# Mutating a nanobody against ribosome-binding factor A

The target is bacterial ribosome-binding factor A: MKPLSIFKSIKACLAREISELDDPRIPPDLTLTKIDFSRGYGKLDVYISSSLSRKKKTILHTMNIAKRRIVSRALSGLRLRKIPKLDFFWDDTVEKAFRINEILNKSLPDD

The starting nanobody, numbered sequentially rather than by an antibody scheme: EVQLVESGGGVVQPGGSLRLSCVASRITLSKYAMAWYRQTPGNQRDWLATIYDDGYTAYADSVKGRFTVSRDNAKNTVYLQMNSLRPEDTALYYCRDLDDDYWGQGTLVTVSS

The predicted pose of the binder on its target:
Amino acid sequence: MKPLSIFKSIKACLAREISELDDPRIPPDLTLTKIDFSRGYGKLDVYISSSLSRKKKTILHTMNIAKRRIVSRALSGLRLRKIPKLDFFWDDTVEKAFRINEILNKSLPDD
Amino acid sequence: EVQLVESGGGVVQPGGSLRLSCVASRITLSKYAMAWYRQTPGNQRDWLATIYDDGYTAYADSVKGRFTVSRDNAKNTVYLQMNSLRPEDTALYYCRDLDDDYWGQGTLVTVSS
Repeated sequence: MKPLSIFKSIKACLAREISELDDPRIPPDLTLTKIDFSRGYGKLDVYISSSLSRKKKTILHTMNIAKRRIVSRALSGLRLRKIPKLDFFWDDTVEKAFRINEILNKSLPDD
Repeated sequence: EVQLVESGGGVVQPGGSLRLSCVASRITLSKYAMAWYRQTPGNQRDWLATIYDDGYTAYADSVKGRFTVSRDNAKNTVYLQMNSLRPEDTALYYCRDLDDDYWGQGTLVTVSS
């Protein structure tokens, strides 16, 4: 399997596992936005986002305490030589886009 | 200002028990996820247990079955009950408000024969 092909497979498996989480402390709109490999595919940084950004520290905590189970379940069907160490991080891109849109809406005259 | 104050640390023999307390001022603890951590010199703080605002609890594998986190809303206090203590549990113990990222100053637990 080519390195780019395994990267896409890992991303798809993680996105599916995250979307199937059944935990009321995890928002239903939690979305995997990107992944990054580092250190020769030994470390996997997974970026997530949700509209509940004010709870992001608690959401990240919840995801990071379960990360070994999440990565193990998500990647169990792949023929990986070694399961990478996973960490979750928050992707602020959506929040920044909403903040810019709010500024523009306040600045526009209402006819 | 918000303050978190840990107490209940001390010296105990292996196999013994201690109950740690975390009392908050200027915040209502029941509205927040609260967690316990510990730290040995030269190391990062290790997560031990979390109690969420809905009362759900989660534990690190190293302490599951031995430690219990709980909360008394009337006293604005979070507890960590530690049973079957081992020498490797010797550390400085902290409580933390996860959402606002406030930390207490820590209480020392020493487990030695």

All structures and binding effects here are computed, so treat them as plausible estimates rather than measurements.

## T50->I, D54->G, Y56->L, L98->F

Q: Binder T50 hydrogen-bonds to target H61, which L98 also touches. Binder D54 forms a salt bridge with target R25, and Y56 rests against that arginine. What happens when all four change?

A: Predicted affinity decreases sharply, and no reliable pose emerges. Removing polar partners from two target residues at once is a likely cause. The starting design remains the template, the best design so far.

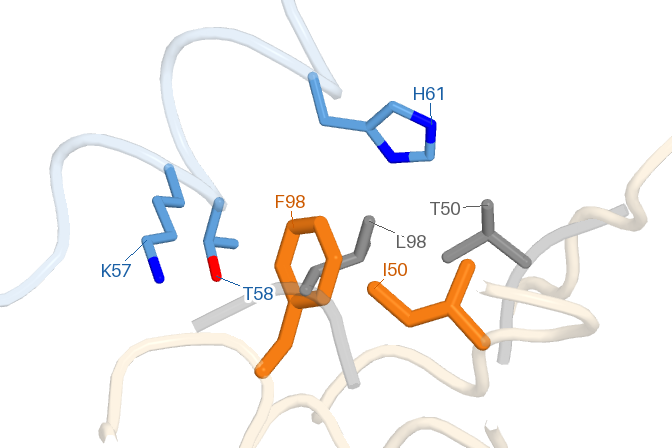
Binder L98->F and T50->I near target K57, T58 and H61, with old side chains gray, new ones orange and target residues blue. The close-ups each come from a single predicted structure, whose polar contacts are dashed; only those that persist from model to model count as bonds in the text.

## M34->T, Y56->F, D99->I, D101->N

Q: Binder D99 pairs with target K55 and hydrogen-bonds to target T58. Y56 touches target R25, D101 grazes target K57, and M34 has no lasting contact. How does this mutant fare?

A: It is far inferior by the score and cannot be placed confidently. Isoleucine can make neither of D99's polar bonds, which probably contributes.

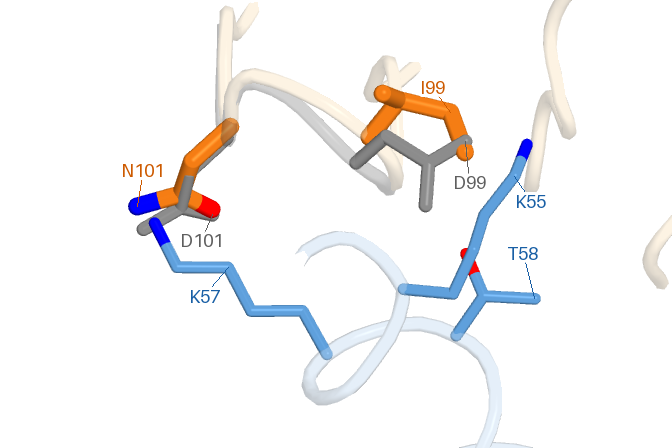
D99->I and D101->N with target K55, K57 and T58.

## A33->G, Y52->F, D54->N, Y56->S

Q: Binder Y52 lies against target R25 and T58 and hydrogen-bonds to target T62. D54 and Y56 engage target R25, while A33 brushes target T58. What do these mutations do?

A: They greatly decrease predicted affinity, leaving the pose uncertain. F52 lacks tyrosine's hydroxyl and S56 lacks its ring, so both hydrogen bonding and packing may suffer.

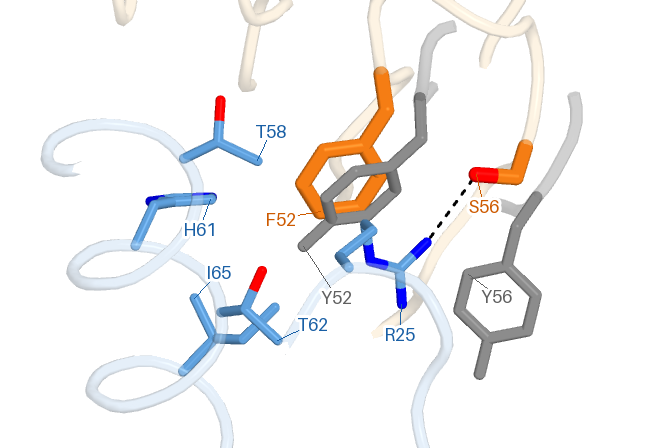
Y52->F and Y56->S with target R25, T58 and T62.

## D53->Q, Y56->L, L98->P, D99->G

Q: Binder L98 meets target H61, D99 holds target K55 and T58, and Y56 covers target R25. D53 has no regular partner. What is the result?

A: By the score, the mutant is much inferior, with no dependable pose. Proline and glycine may reshape the CDR3 loop as well as remove its contacts.

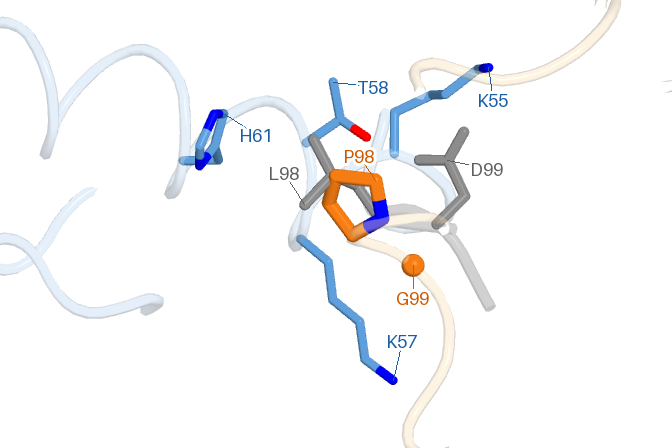
D99->G and L98->P with target K55, T58 and H61.

## Y52->F, L98->F, D99->E, D100->S

Q: Binder Y52 bonds to target T62, L98 touches target H61, and D99 pairs with target K55. D100 lacks a stable contact. How do these mostly conservative mutations compare?

A: Predicted affinity decreases steeply, and the binding geometry is unresolved. E99 keeps its charge, so its extra length, the bulk of F98 or the missing hydroxyl at 52 may matter.

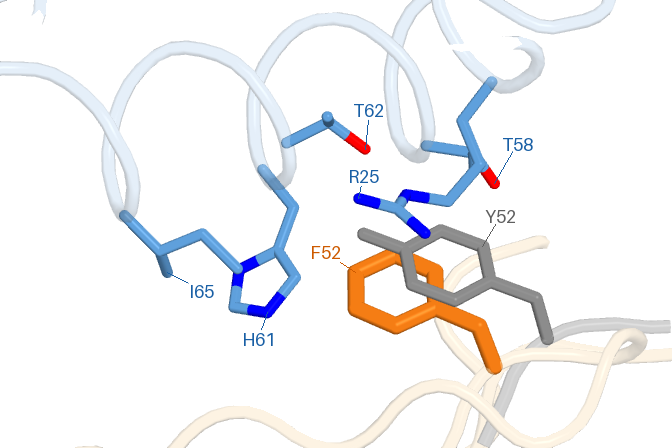
Y52->F with target R25, T58 and T62.

## K31->R, Y32->N, A33->T, Y56->F

Q: In the binder's CDR1 loop, K31 skims target K55, A33 skims target T58, and Y32 has no consistent contact. Y56 leans on target R25. What follows?

A: The mutant is superior by the score and becomes the template. R31 makes a backbone hydrogen bond with target K55, N32 hydrogen-bonds to target R54, and T33 both touches and hydrogen-bonds to target T58. F56 still covers target R25, and the unchanged binder D53 gains a salt bridge to target K55. The added polar bonds probably help, though no single mutation can be credited.

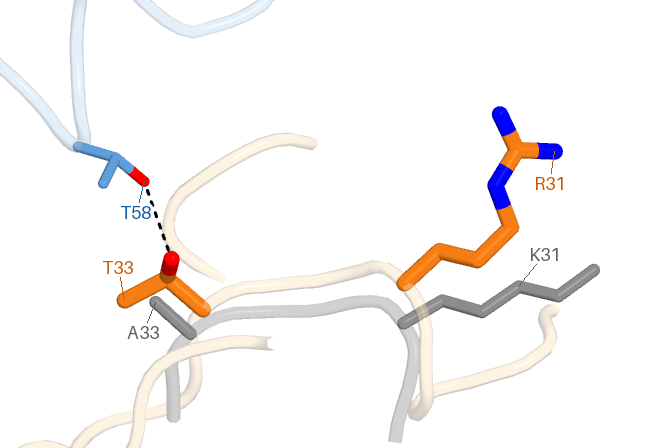
A33->T and K31->R with target T58.

## R31->K, Y52->W, D54->F, L98->H

Q: Binder R31 has a backbone bond with target K55, Y52 and D54 engage target R25, and L98 meets target H61. What comes of this set?

A: A large decrease in predicted affinity follows, without a trustworthy pose. Bulkier residues at 52 and 54 may crowd the area around target R25.

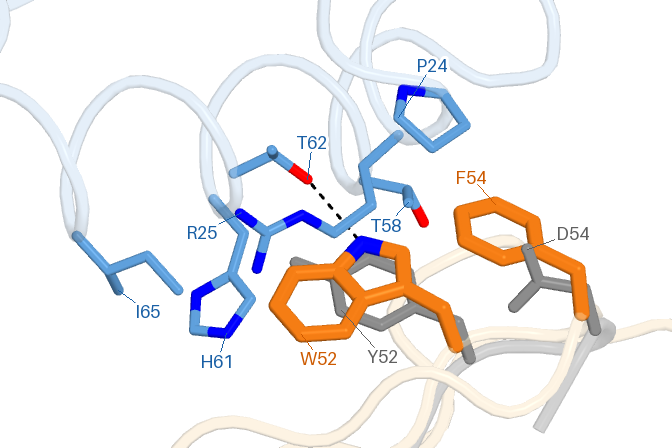
Y52->W and D54->F with target P24, R25 and T62.

## N32->Q, Y52->V, D99->Q

Q: Binder N32, Y52 and D99 hydrogen-bond to target R54, T62 and T58, respectively. Where does replacing them leave the design?

A: It is far inferior by the score, and its placement is unclear. Valine presumably cannot match tyrosine's reach, and neutral Q99 cannot form a salt bridge with target K55.

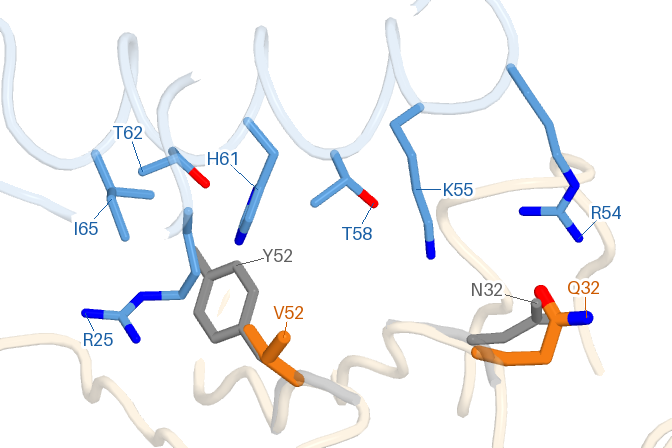
Y52->V and N32->Q with target R25, R54 and T62.

## T33->R, T50->I, F56->D, L98->I

Q: Binder T33 bonds to target T58, T50 and L98 meet target H61, and F56 rests on target R25. How does predicted affinity respond?

A: It decreases greatly, and no convincing complex is found. Although D56 could in principle pair with arginine, losing a ring and both threonine hydroxyls may outweigh that.

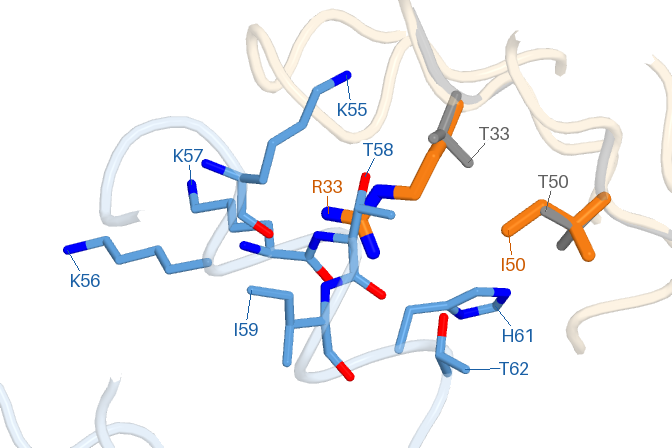
T33->R and T50->I with target K55, T58 and H61.

## R31->Q, Y52->I, D54->S, F56->Q

Q: Binder Y52, D54 and F56 all contact target R25, while R31 bonds with target K55. What does changing them do?

A: The mutant is much inferior by the score and lacks a clear pose. Aromatic rings offer arginine a flat surface, and removing both plausibly undoes this patch.

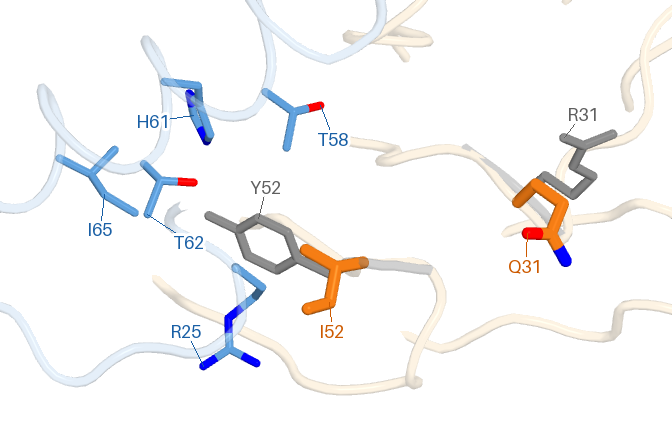
Y52->I and R31->Q with target R25, T58 and T62.

## T33->P, T50->A, D99->G, D100->V

Q: Binder T33 and D99 hydrogen-bond to target T58, and T50 to target H61. D100 only grazes target R54. What happens with nonpolar replacements?

A: Predicted affinity decreases, and the nanobody adopts a different pose. P33, G99 and V100 make no lasting contacts, and A50 just reaches target I103. The lost polar bonds probably helped set the earlier orientation.

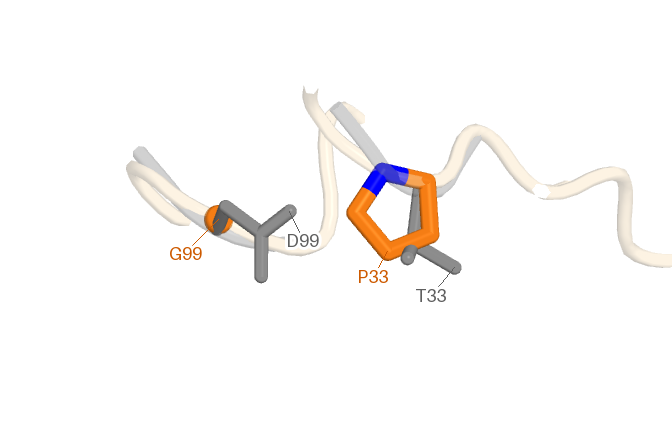
D99->G and T33->P, with no target residue drawn.

## L29->I, D54->S, T57->W

Q: Binder D54 has a salt bridge with target R25, while L29 and T57 have no regular partners. How does this mutant compare?

A: Predicted affinity increases, and all three mutations enter the template. S54 loses the salt bridge, but W57 makes a backbone hydrogen bond with target R25, and F56 now also touches target P24. I29 has no stable contact. A small shift in the CDR2 loop may repay the lost charge pair, although the contacts do not explain why tryptophan would suit.

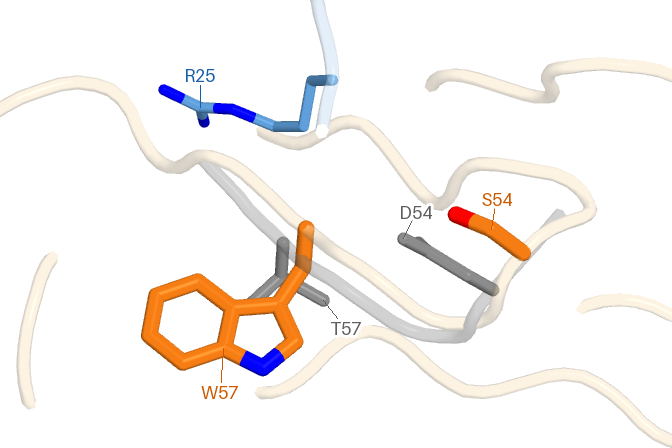
D54->S and T57->W with target R25.

## Y52->D, F56->Y, D99->R, D101->N

Q: In this template, binder D99 and D101 form salt bridges with target K55 and K57, while Y52 and F56 touch target R25. What is the effect?

A: By the score, the mutant is far inferior, and no pose is well supported. R99 may repel target K55, while N101 gives up a charge and D52 a ring.

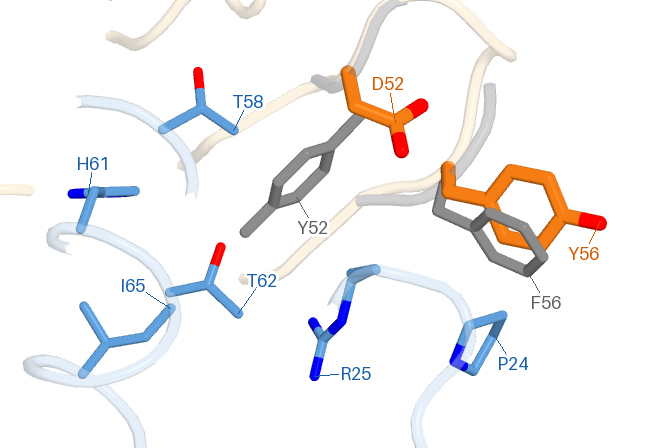
F56->Y and Y52->D with target P24, R25 and T62.

## I29->L, N32->Y, T33->D, W57->T

Q: Binder N32, T33 and W57 bond with target R54, T58 and R25, respectively, and I29 has no firm contact. What do three reversions and an aspartate bring?

A: They bring a steep decrease in predicted affinity and an uncertain pose. The reversions probably undo earlier gains, and D33 may fit poorly against target T58.

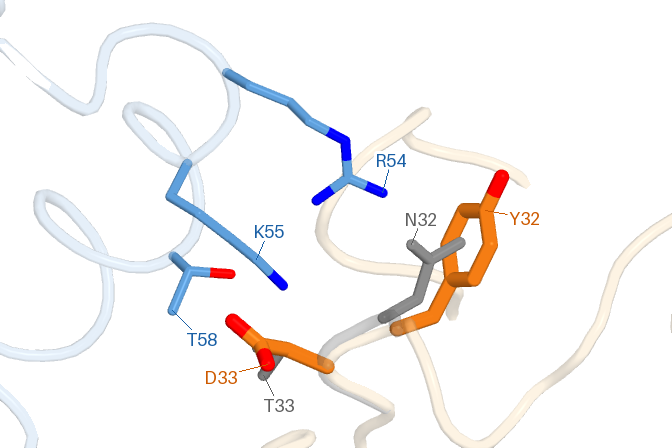
T33->D and N32->Y with target R54, K55 and T58.

## N32->L, Y52->Q, D53->E, W57->F

Q: Binder N32 bonds with target R54, Y52 with target T62, D53 with target K55, and W57 with target R25. How do their replacements fare?

A: Together they are much inferior by the score, with no settled placement. L32 has no side-chain hydrogen bond to offer and Q52 has no ring, and either could contribute.

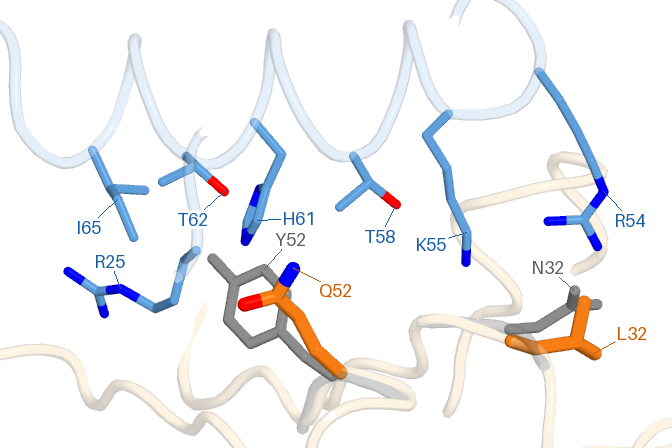
Y52->Q and N32->L with target R25, R54 and T62.

## N32->K, T33->Q, A58->Y

Q: Binder N32 and T33 bond to target R54 and T58, while binder A58 lightly touches target R25 and I65. What do longer side chains do?

A: Predicted affinity decreases sharply, and the pose is unreliable. K32 may repel target R54, and binder Q33 and Y58 may lack room.

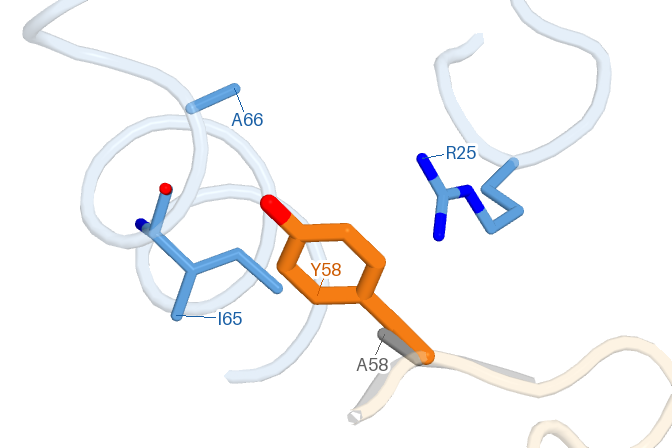
A58->Y with target R25, I65 and A66.

## T50->S, L98->S, D99->N

Q: Binder T50 and L98 sit against target H61, and D99 pairs with target K55. What follows from two serines and an amide?

A: The result is far inferior by the score, without a credible pose. Hydrogen bonding remains chemically possible, which points to lost packing, lost charge or both.

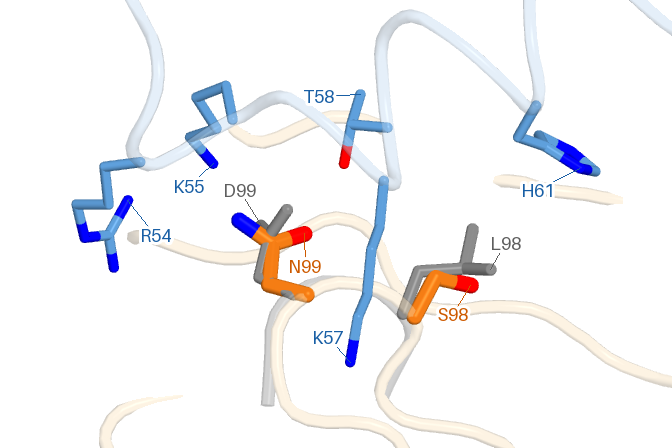
D99->N and L98->S with target K55, T58 and H61.

## N32->Y, D53->E, D99->I

Q: Binder D53 and D99 share target K55, and N32 bonds to target R54. Which way does predicted affinity move?

A: It decreases greatly, leaving the complex unresolved. I99 removes an acidic partner of target K55, and the larger Y32 and E53 may misalign their bonds.

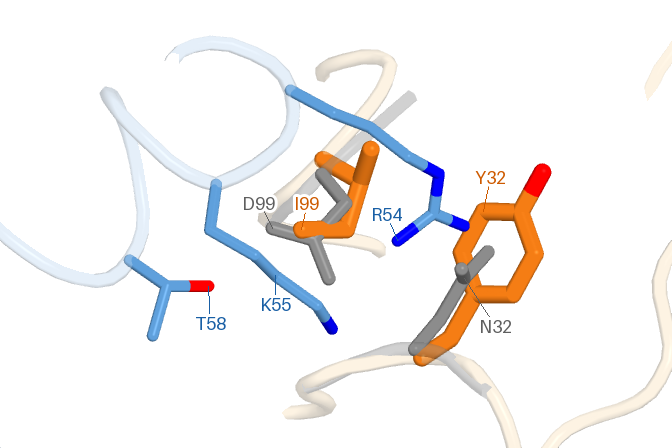
D99->I and N32->Y with target R54, K55 and T58.

## Y52->I, D53->M, F56->V

Q: Binder Y52 touches target R25, T58 and T62, F56 covers target P24 and R25, and D53 pairs with target K55. How do aliphatic replacements compare?

A: They are much inferior by the score and yield no dependable pose. Hydrophobicity alone seems a poor substitute for flat rings and polar bonds here.

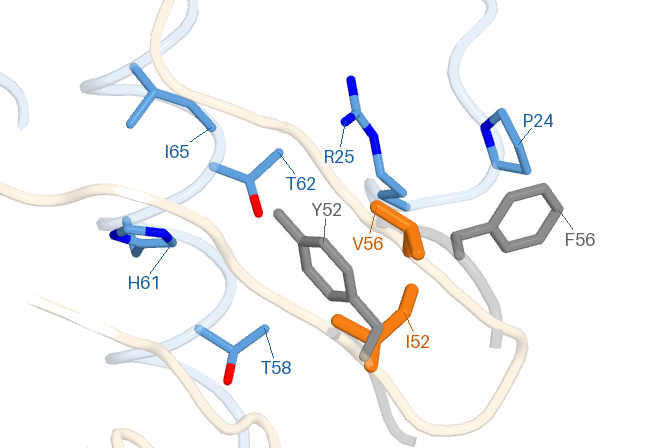
Y52->I and F56->V with target P24, R25 and T62.

## What the predictions favor

The best design carries L29->I, K31->R, Y32->N, A33->T, D54->S, Y56->F and T57->W. It is far superior to the start by the score, and its interface is predicted with moderate confidence.

Its sequence is: EVQLVESGGGVVQPGGSLRLSCVASRITISRNTMAWYRQTPGNQRDWLATIYDSGFWAYADSVKGRFTVSRDNAKNTVYLQMNSLRPEDTALYYCRDLDDDYWGQGTLVTVSS

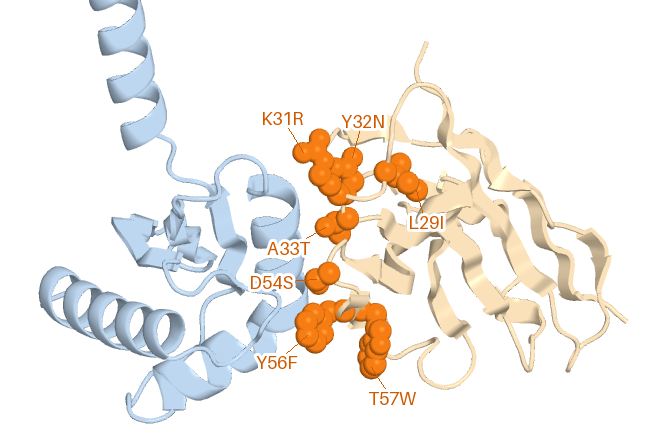
The final complex, with the target pale blue, the binder pale orange and side chains that differ from the start as orange spheres.

Because mutations always come in groups, preferences at single positions are inferences. Along the target's basic stretch, the predictions favor acidic and polar partners: binder D53 and D99 for target K55, D101 for target K57, and N32 for target R54. Small hydroxyl-bearing side chains suit the target's helix, with binder T33 at target T58 and T50 at target H61. Binder W47 and L98 add hydrophobic packing around that histidine.

At the target's P24 and R25 loop, the predictions favor aromatic rings. Binder Y52 touches the arginine while bonding to target T62, and F56 covers both loop residues without needing a hydroxyl. Binder R31 and W57 add backbone hydrogen bonds, and in this setting the salt bridge from position 54 is dispensable.

The predictions disfavor combinations that replace binder Y52 or D99, remove the ring at 56, disturb T50 or L98, or enlarge N32 and T33, even when some of the swaps look conservative.